# Refining a minibinder against a DUF2493 protein

The target is a DUF2493 domain-containing protein from a marine sediment metagenome, and the binder has 70 residues. All structures and binding effects here are computed, and none has been tested experimentally.

Target sequence: MKVGFTGTRQGMTDVQCARLELALKELGATEFHHGDCIGADFQAALIVQGMEGIKIVCHPPENPKFRANVPLRPGDTIFPTRHYIERNHDIVDACEHLLVAPLYNAETQRSGTWATYRYAVSRKLPITIIKR

Starting binder: QPITFAEYVAKARQIVKEMRKTVGDDDDDGGGDEDDPNDKLSKENEAKREELRQQWREFKKIFMEQKKAQ

The predicted pose of the binder on its target:
């Protein structure tokens, strides 16, 4: 299953990390698509590198200030950089399921995570919210 | 002592926290404005990020070698 990921630059809690691993196993993930941002994207990508049988597909942002540059493995792929909105849409459009790791306590103003969630809803993509 | 997956995840979280320090305190959540030409990454912060990526590569190598031996 091709699984997309969106999360905040604040990163994930230990509980969210455990829930991410479990969700990927239960979905039978074979691809993991992430935005290569500092924070949750980077954290999730590192966790996936420690799991078996999951190819990483990197959708990097244009701004190098926020780009994590996750070290690529043989067989991993990377797309050209794109503007963050289009990059988030590409992740949703390439995948069969979206994992959302939101910042604790509610949707914040100008949240890319919640905007990606709403786009996935509009595309009728299955979604799992990885609660804190 | 073998590295557990829980210890692997804890190391990843440590690296992520250190990497986050290279973006400053006034950044907003949600991807930011990628077209801002004044939003540059300093050479010092670039070097720090590469150091953190190298620490991760070395740690992951040990974890993966240990995993293959099992």
């Amino acid at each position: 299953m091709k699984v997309g990921f969106t999360g905040t630059r604040q990163g994930m809690t230990d509980v969210q990390c455990a829930r991410l691993e479990l969700a990927l196993k239960e979905l039978g993930a074979t691809e993991f698509h992430h935005g290569d941002c500092i924070g949750a994207d980077f954290q999730a990508a590192l966790i996936v590198q420690g799991m078996e049988g999951i190819k990483i597909v990197c959708h990097p942002p244009e701004n190098p200030k926020f780009r994590a540059n996750v070290p690529l493995r043989p067989g991993d792929t990377i797309f050209p950089t794109r503007h963050y909105i289009e990059r988030n849409h590409d992740i949703v459009d390439a995948c069969e399921h979206l994992l959302v790791a939101p910042l604790y306590n509610a949707e914040t103003q100008r949240s890319g995570t919640w905007a990606t969630y709403r786009y996935a809803v509009s595309r009728k993509l299955p979604i799992t919210i990885i609660k804190r | 002592q073998p590295i557990t997956f829980a210890e692997y995840v804890a190391k990843a979280r440590q690296i992520v926290k250190e990497m986050r320090k290279t973006v400053g305190d006034d950044d907003d959540d949600g991807g930011g404005d990628e077209d801002d030409p004044n939003d540059k990454l300093s050479k010092e912060n670039e070097a720090k990020r590469e150091e953190l990526r190298q620490q991760w590569r070395e740690f992951k190598k040990i974890f993966m070698e240990q995993k293959k031996a099992q």

The binder has two helices joined by a long, acidic loop. Its first helix lays hydrophobic side chains across the target's Ile38, Phe42, Leu46 and Ile47. The loop passes the target's Lys65 and Tyr84, and the second helix hydrogen-bonds to target Gln49 and nearby backbone. Each step changes the template, the best binder so far, and is compared with it.

## Step 1

Glycine 32 changes to glutamate and aspartate 39 to glutamate. Gly32 grazes target Arg9 and Tyr84, while Asp39 hydrogen-bonds to target Asn63 and forms a salt bridge with Lys65.

The pair is predicted to improve binding and becomes the template. Glu39 keeps those bonds and adds packing against target Asn63, while Glu32 only brushes Tyr84. Binder Glu34 also gains a salt bridge with target Arg87. The loop may be better seated, though neither change can be credited alone.

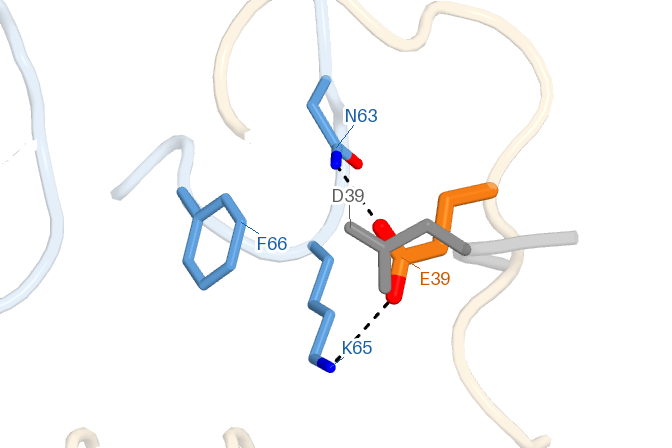
Aspartate 39 to glutamate, with the old side chain gray, the new one orange, and target Asn63, Lys65 and Phe66 blue. Here and below, any dashes link polar atoms that lie close in one sampled model; the text counts only contacts that most of the models share.

## Step 2

Aspartate 36, in light contact with target Glu62, Asn63 and Pro64, changes to asparagine.

This variant ranks higher and is carried forward. The contacts stay the same, so the likely explanation is electrostatic: a neutral amide of similar shape removes a negative charge near target Glu62.

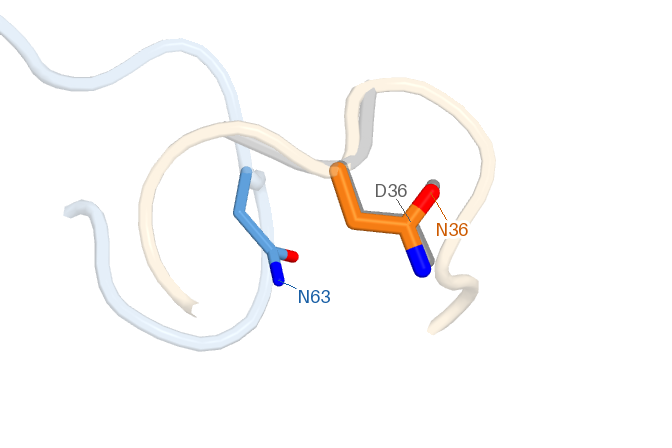
Aspartate 36 to asparagine, beside target Asn63.

## Step 3

Aspartate 28 changes to tyrosine. The aspartate lies at the fringe of target Arg9 and Gln10.

Predicted binding is essentially unchanged, and the template stays. Tyr28 merely skims target Arg9, suggesting that this position offers a ring little to rest on.

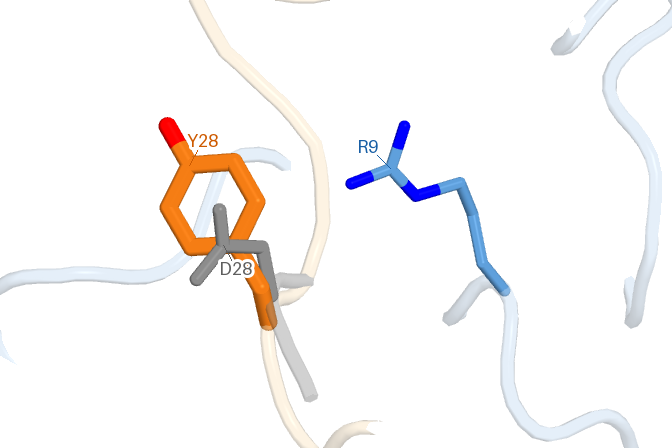
Aspartate 28 to tyrosine, near target Arg9.

## Step 4

Aspartate 28 to tyrosine now comes with arginine 53 to glutamate and methionine 64 to tyrosine. Arg53 hydrogen-bonds to the backbone of target Ala68 and Asn69 and packs against Pro71. Met64 scarcely reaches target Gln49.

The variant is predicted to bind much more weakly and is dropped. Glu53 loses the hydrogen bonds, Tyr64 remains peripheral, and the first helix loses some packing. Tyr28 was tolerated alone, so position 53 is a reasonable suspect: glutamate cannot donate hydrogen bonds to backbone carbonyls as arginine can.

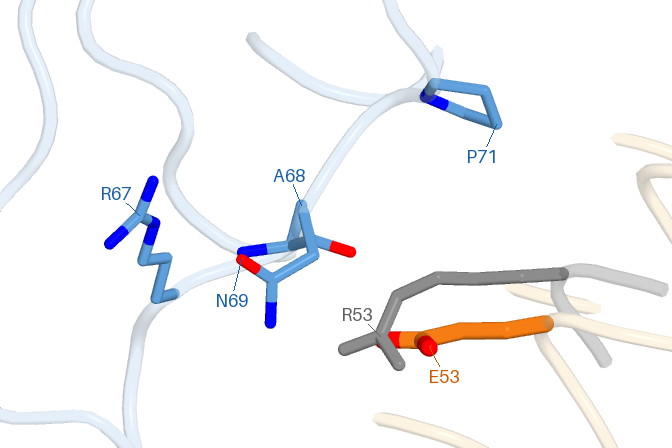
Arginine 53 to glutamate, with target Arg67, Ala68, Asn69 and Pro71.

## Step 5

Glutamate 34 changes to phenylalanine and aspartate 35 to isoleucine. Glu34 forms salt bridges with target Arg9 and Arg87 and backbone hydrogen bonds with Glu62 and Asn63. Asp35 lies against target His83 and Tyr84, close to the like-charged Glu62.

Predicted binding is reduced, so neither is kept. Phe34 moves onto target Arg110 and Ile35 onto Phe66. This greasy packing seems a poor exchange for the polar network.

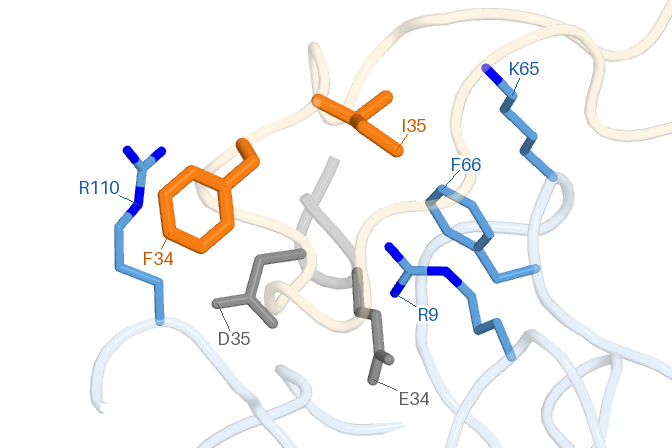
Glutamate 34 to phenylalanine and aspartate 35 to isoleucine, with the old binder overlaid on the new pose near target Arg9, Lys65, Phe66 and Arg110.

## Step 6

The changes are tyrosine 8 to phenylalanine, lysine 60 to arginine and lysine 68 to alanine. Tyr8 packs against target Leu46, Ile47 and Gly50, hydrogen-bonding to the backbone there. Lys60 hydrogen-bonds to target Gln49, and Lys68 has no stable partner.

Together they are predicted to improve binding, giving a new template. Phe8 gives up the hydrogen bonds but packs against target Ile47, Gln49 and Gly50. Arg60 keeps target Gln49 and also bonds to the backbone of Pro71, while Ala68 makes no lasting contact. Better nonpolar fit and arginine's longer reach may both contribute.

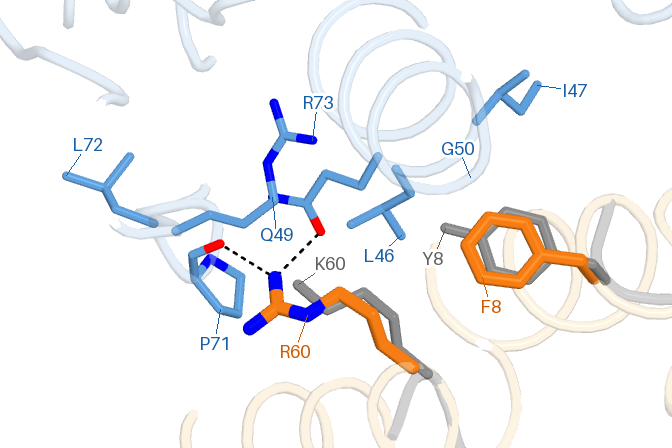
Tyrosine 8 to phenylalanine and lysine 60 to arginine, with target Leu46, Ile47, Gln49, Gly50 and Pro71.

## Step 7

Valine 23 changes to alanine, leucine 41 to isoleucine and glutamate 46 to alanine. Val23 rests on target Ile38, Lys65 and Phe66, Leu41 rests on Lys65, and Glu46 has no regular contact.

The variant ranks about level and is not adopted. Ala23 loses most of its packing, Ile41 adds target Pro64, and Ala46 stays uninvolved. These effects may be small or may cancel.

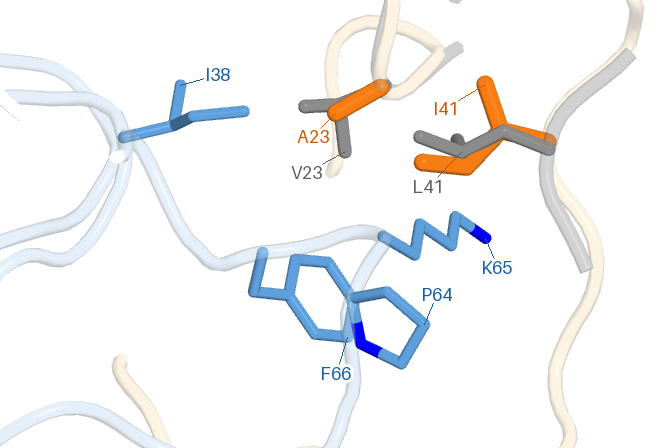
Valine 23 to alanine and leucine 41 to isoleucine, with target Ile38, Pro64, Lys65 and Phe66.

## Step 8

Arginine 20 changes to isoleucine and glutamate 32 to aspartate. Arg20 hydrogen-bonds to the backbone of target Arg9 and packs against Gln10 and Ile38. Glu32 leans on target Tyr84.

Predicted binding holds steady, as does the template. Ile20 packs against target Gln10 and Gly39, and Asp32 retains Tyr84. The arginine's hydrogen bond appears dispensable in this combination.

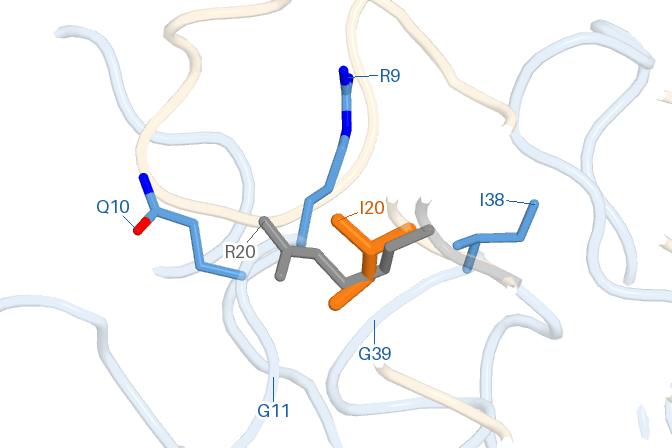
Arginine 20 to isoleucine, with target Arg9, Gln10, Ile38 and Gly39.

## Step 9

Phenylalanine 5, which covers target Glu21, Ile47, Gly50 and Met51, changes to tryptophan.

The change is expected neither to help nor to hurt, and Phe5 stays. Trp5 covers the same patch and hydrogen-bonds to target Glu21, but binder Phe8 and Val9 lose some packing, perhaps offsetting the gain.

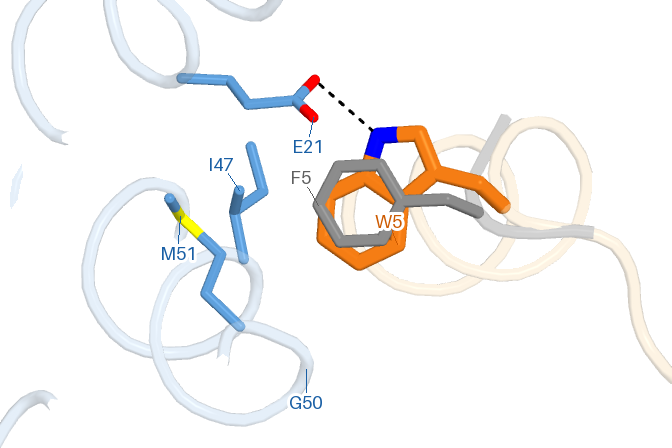
Phenylalanine 5 to tryptophan, against target Glu21, Ile47, Gly50 and Met51.

## Step 10

Alanine 12 changes to tyrosine, aspartate 29 to glutamate and glutamate 34 to aspartate. Ala12 sits against target Leu46, Asp29 makes a backbone hydrogen bond with target Gly112, and Glu34 bridges target Arg9 and Arg87.

The variant ranks far lower and is discarded. It has no reliable modeled pose, so its contacts cannot be read. Tyrosine may be too bulky at position 12, or Asp34 too short for the arginines.

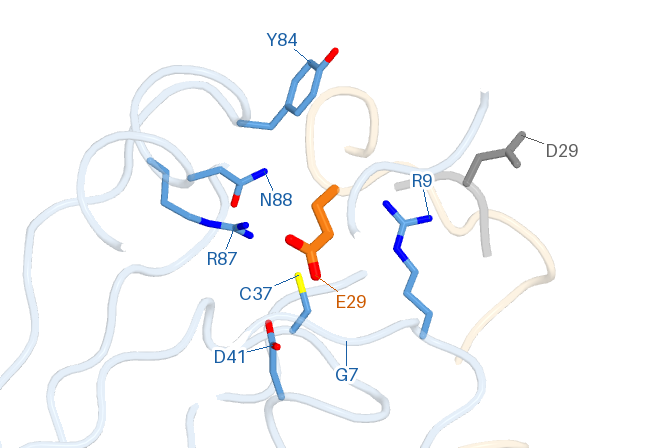
Aspartate 29 to glutamate, with the variant overlaid on the earlier pose near target Arg9, Tyr84 and Arg87.

## Step 11

The changes are phenylalanine 5 to leucine, asparagine 36 to aspartate and arginine 57 to leucine. Phe5 covers the patch around target Ile47, Asn36 lies near target Glu62, and Arg57 packs against target Pro71.

This set is predicted to impair binding and is left behind. Leu57 keeps its contact, but Leu5 only grazes target Glu21, and Asp36 restores the charge removed in step 2. Lost aromatic packing and renewed repulsion are both plausible causes.

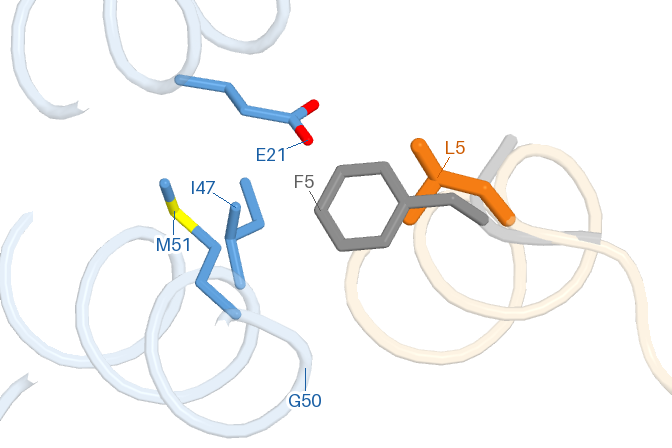
Phenylalanine 5 to leucine, with target Glu21, Ile47, Gly50 and Met51.

## Step 12

Arginine 53 changes to asparagine and lysine 67 to tyrosine. Arg53 bonds to the backbone of target Ala68 and Asn69, and Lys67 forms a salt bridge with target Glu52.

Predicted binding is sharply reduced, and the template stands. No dependable pose emerges. Asparagine may lack the reach of Arg53, echoing step 4, but removing the charge at 67 could also be responsible.

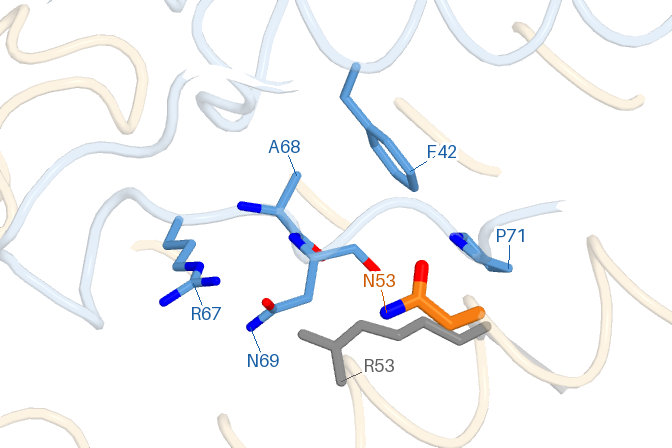
Arginine 53 to asparagine, with the variant overlaid on the earlier pose near target Arg67, Ala68, Asn69 and Pro71.

## Step 13

Valine 23 to alanine is paired with glycine 31 to methionine. Val23 contacts target Ile38, Lys65 and Phe66, while Gly31 just brushes target Tyr84.

The ranking hardly moves, and neither change is kept. Ala23 retains only target Lys65, while Met31 packs against Tyr84 and Gly112. Together with step 7, this suggests that valine's full packing is not essential.

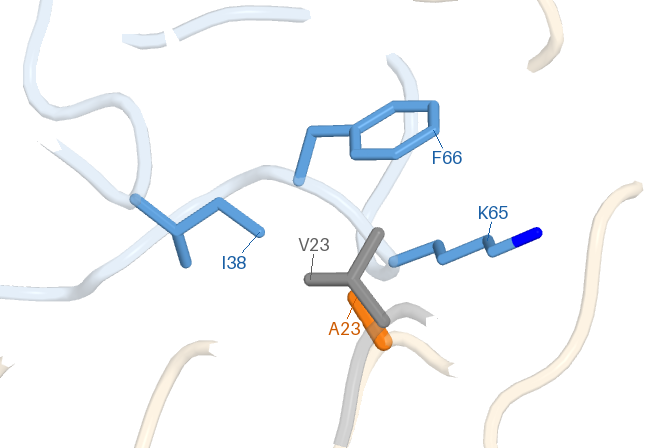
Valine 23 to alanine, with target Ile38, Lys65 and Phe66.

## Step 14

Valine 16 changes to alanine, glycine 30 to aspartate and aspartate 35 to glycine. Val16 packs against target Gly39, Phe42 and Gln43. Gly30 skims target Arg9 and Gly112, and Asp35 hydrogen-bonds to the backbone of target Tyr84.

Predicted binding is about the same, so the template remains. Asp30 gains hydrogen bonds along target Ser111 to Thr113, but Gly35 loses His83 and Tyr84, and Ala16 loses Gly39. The loop seems to trade one foothold for another.

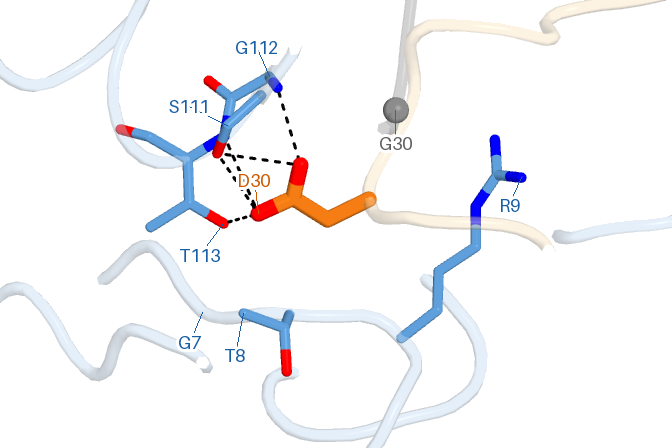
Glycine 30 to aspartate, with target Thr8, Ser111, Gly112 and Thr113.

## Step 15

Valine 23, beside target Ile38, Lys65 and Phe66, changes to tryptophan. Glutamate 34, paired with target Arg9 and Arg87, changes to isoleucine.

The variant is predicted to bind more weakly and is set aside. Trp23 extends its packing to target Arg9, while Ile34 loses the salt bridges and backbone bonds. As in step 5, losing the glutamate is the likely cost, though tryptophan's bulk may contribute.

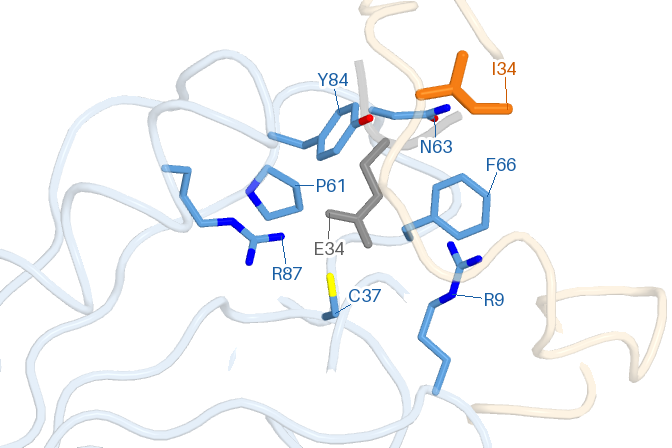
Glutamate 34 to isoleucine, with target Arg9, Asn63 and Arg87.

## Step 16

Leucine 41, resting on target Lys65, changes to isoleucine on its own.

It ranks alongside the template, which keeps leucine. Ile41 again adds target Pro64, but the extra contact apparently counts for little.

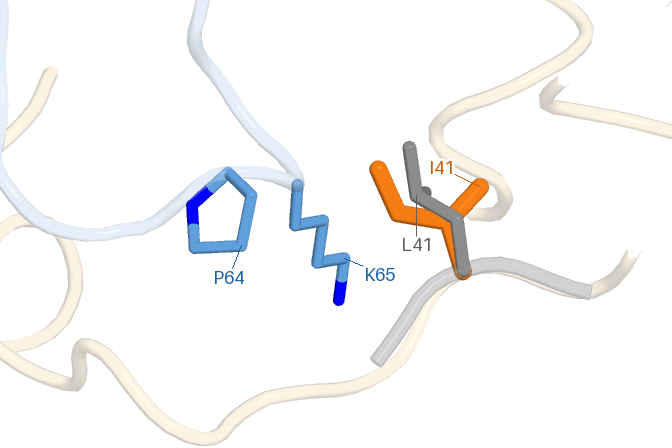
Leucine 41 to isoleucine, beside target Pro64 and Lys65.

## Step 17

Valine 16, against target Gly39, Phe42 and Gln43, changes to alanine alone.

Predicted binding is effectively unchanged, and valine stays. Ala16 still reaches target Phe42 and Gln43, which may be all this position needs.

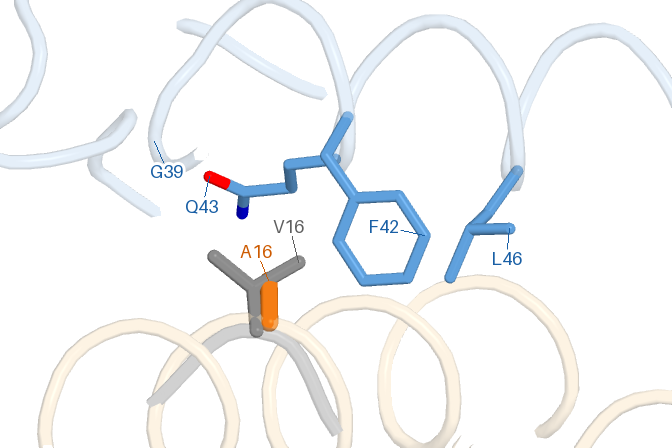
Valine 16 to alanine, with target Gly39, Phe42, Gln43 and Leu46.

## The final design

The best design is the template from step 6, carrying Phe8, Glu32, Asn36, Glu39, Arg60 and Ala68. It ranks far higher than the starting binder, and its interface is modeled with confidence.

Final binder: QPITFAEFVAKARQIVKEMRKTVGDDDDDGGEDEDNPNEKLSKENEAKREELRQQWREFRKIFMEQKAAQ

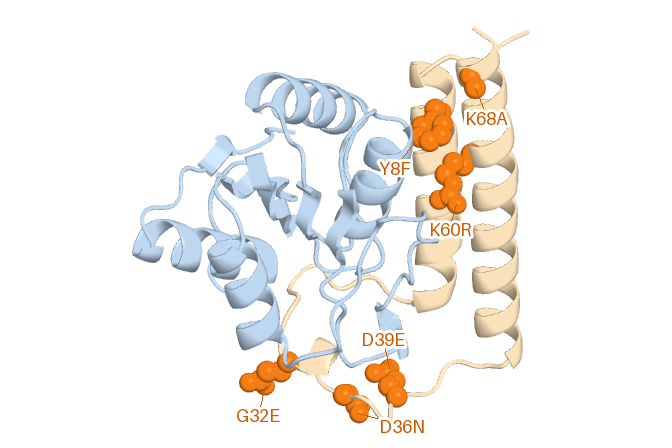
The final complex, with the target pale blue, the binder pale orange and the changed side chains as orange spheres.

## What this target wants

On the first helix, the predictions favor aromatic rings at binder positions 5 and 8, over target Ile47 and Gly50. Binder Ala12, Ile15 and Met19 cover the hydrophobic strip of target Ile38, Phe42 and Leu46, and Arg13 pairs with target Asp14, though none was tested alone. Positions 16 and 23 tolerate alanine.

In the loop, they favor carefully placed charge: binder Glu34 between target Arg9 and Arg87, an acid at 39 for target Lys65, and neutral asparagine at 36 near target Glu62.

On the second helix, they favor long, basic side chains. Binder Arg49, Arg53 and Arg60 hydrogen-bond to target backbone between Pro64 and Pro71, and Lys67 meets target Glu52, while binder Trp56 packs against target Leu46 and Pro71.

The predictions argue against restoring the acid at binder position 36. They also caution against replacing Glu34 or Arg53, shrinking Phe5 or enlarging Ala12, although those lessons come from combined changes.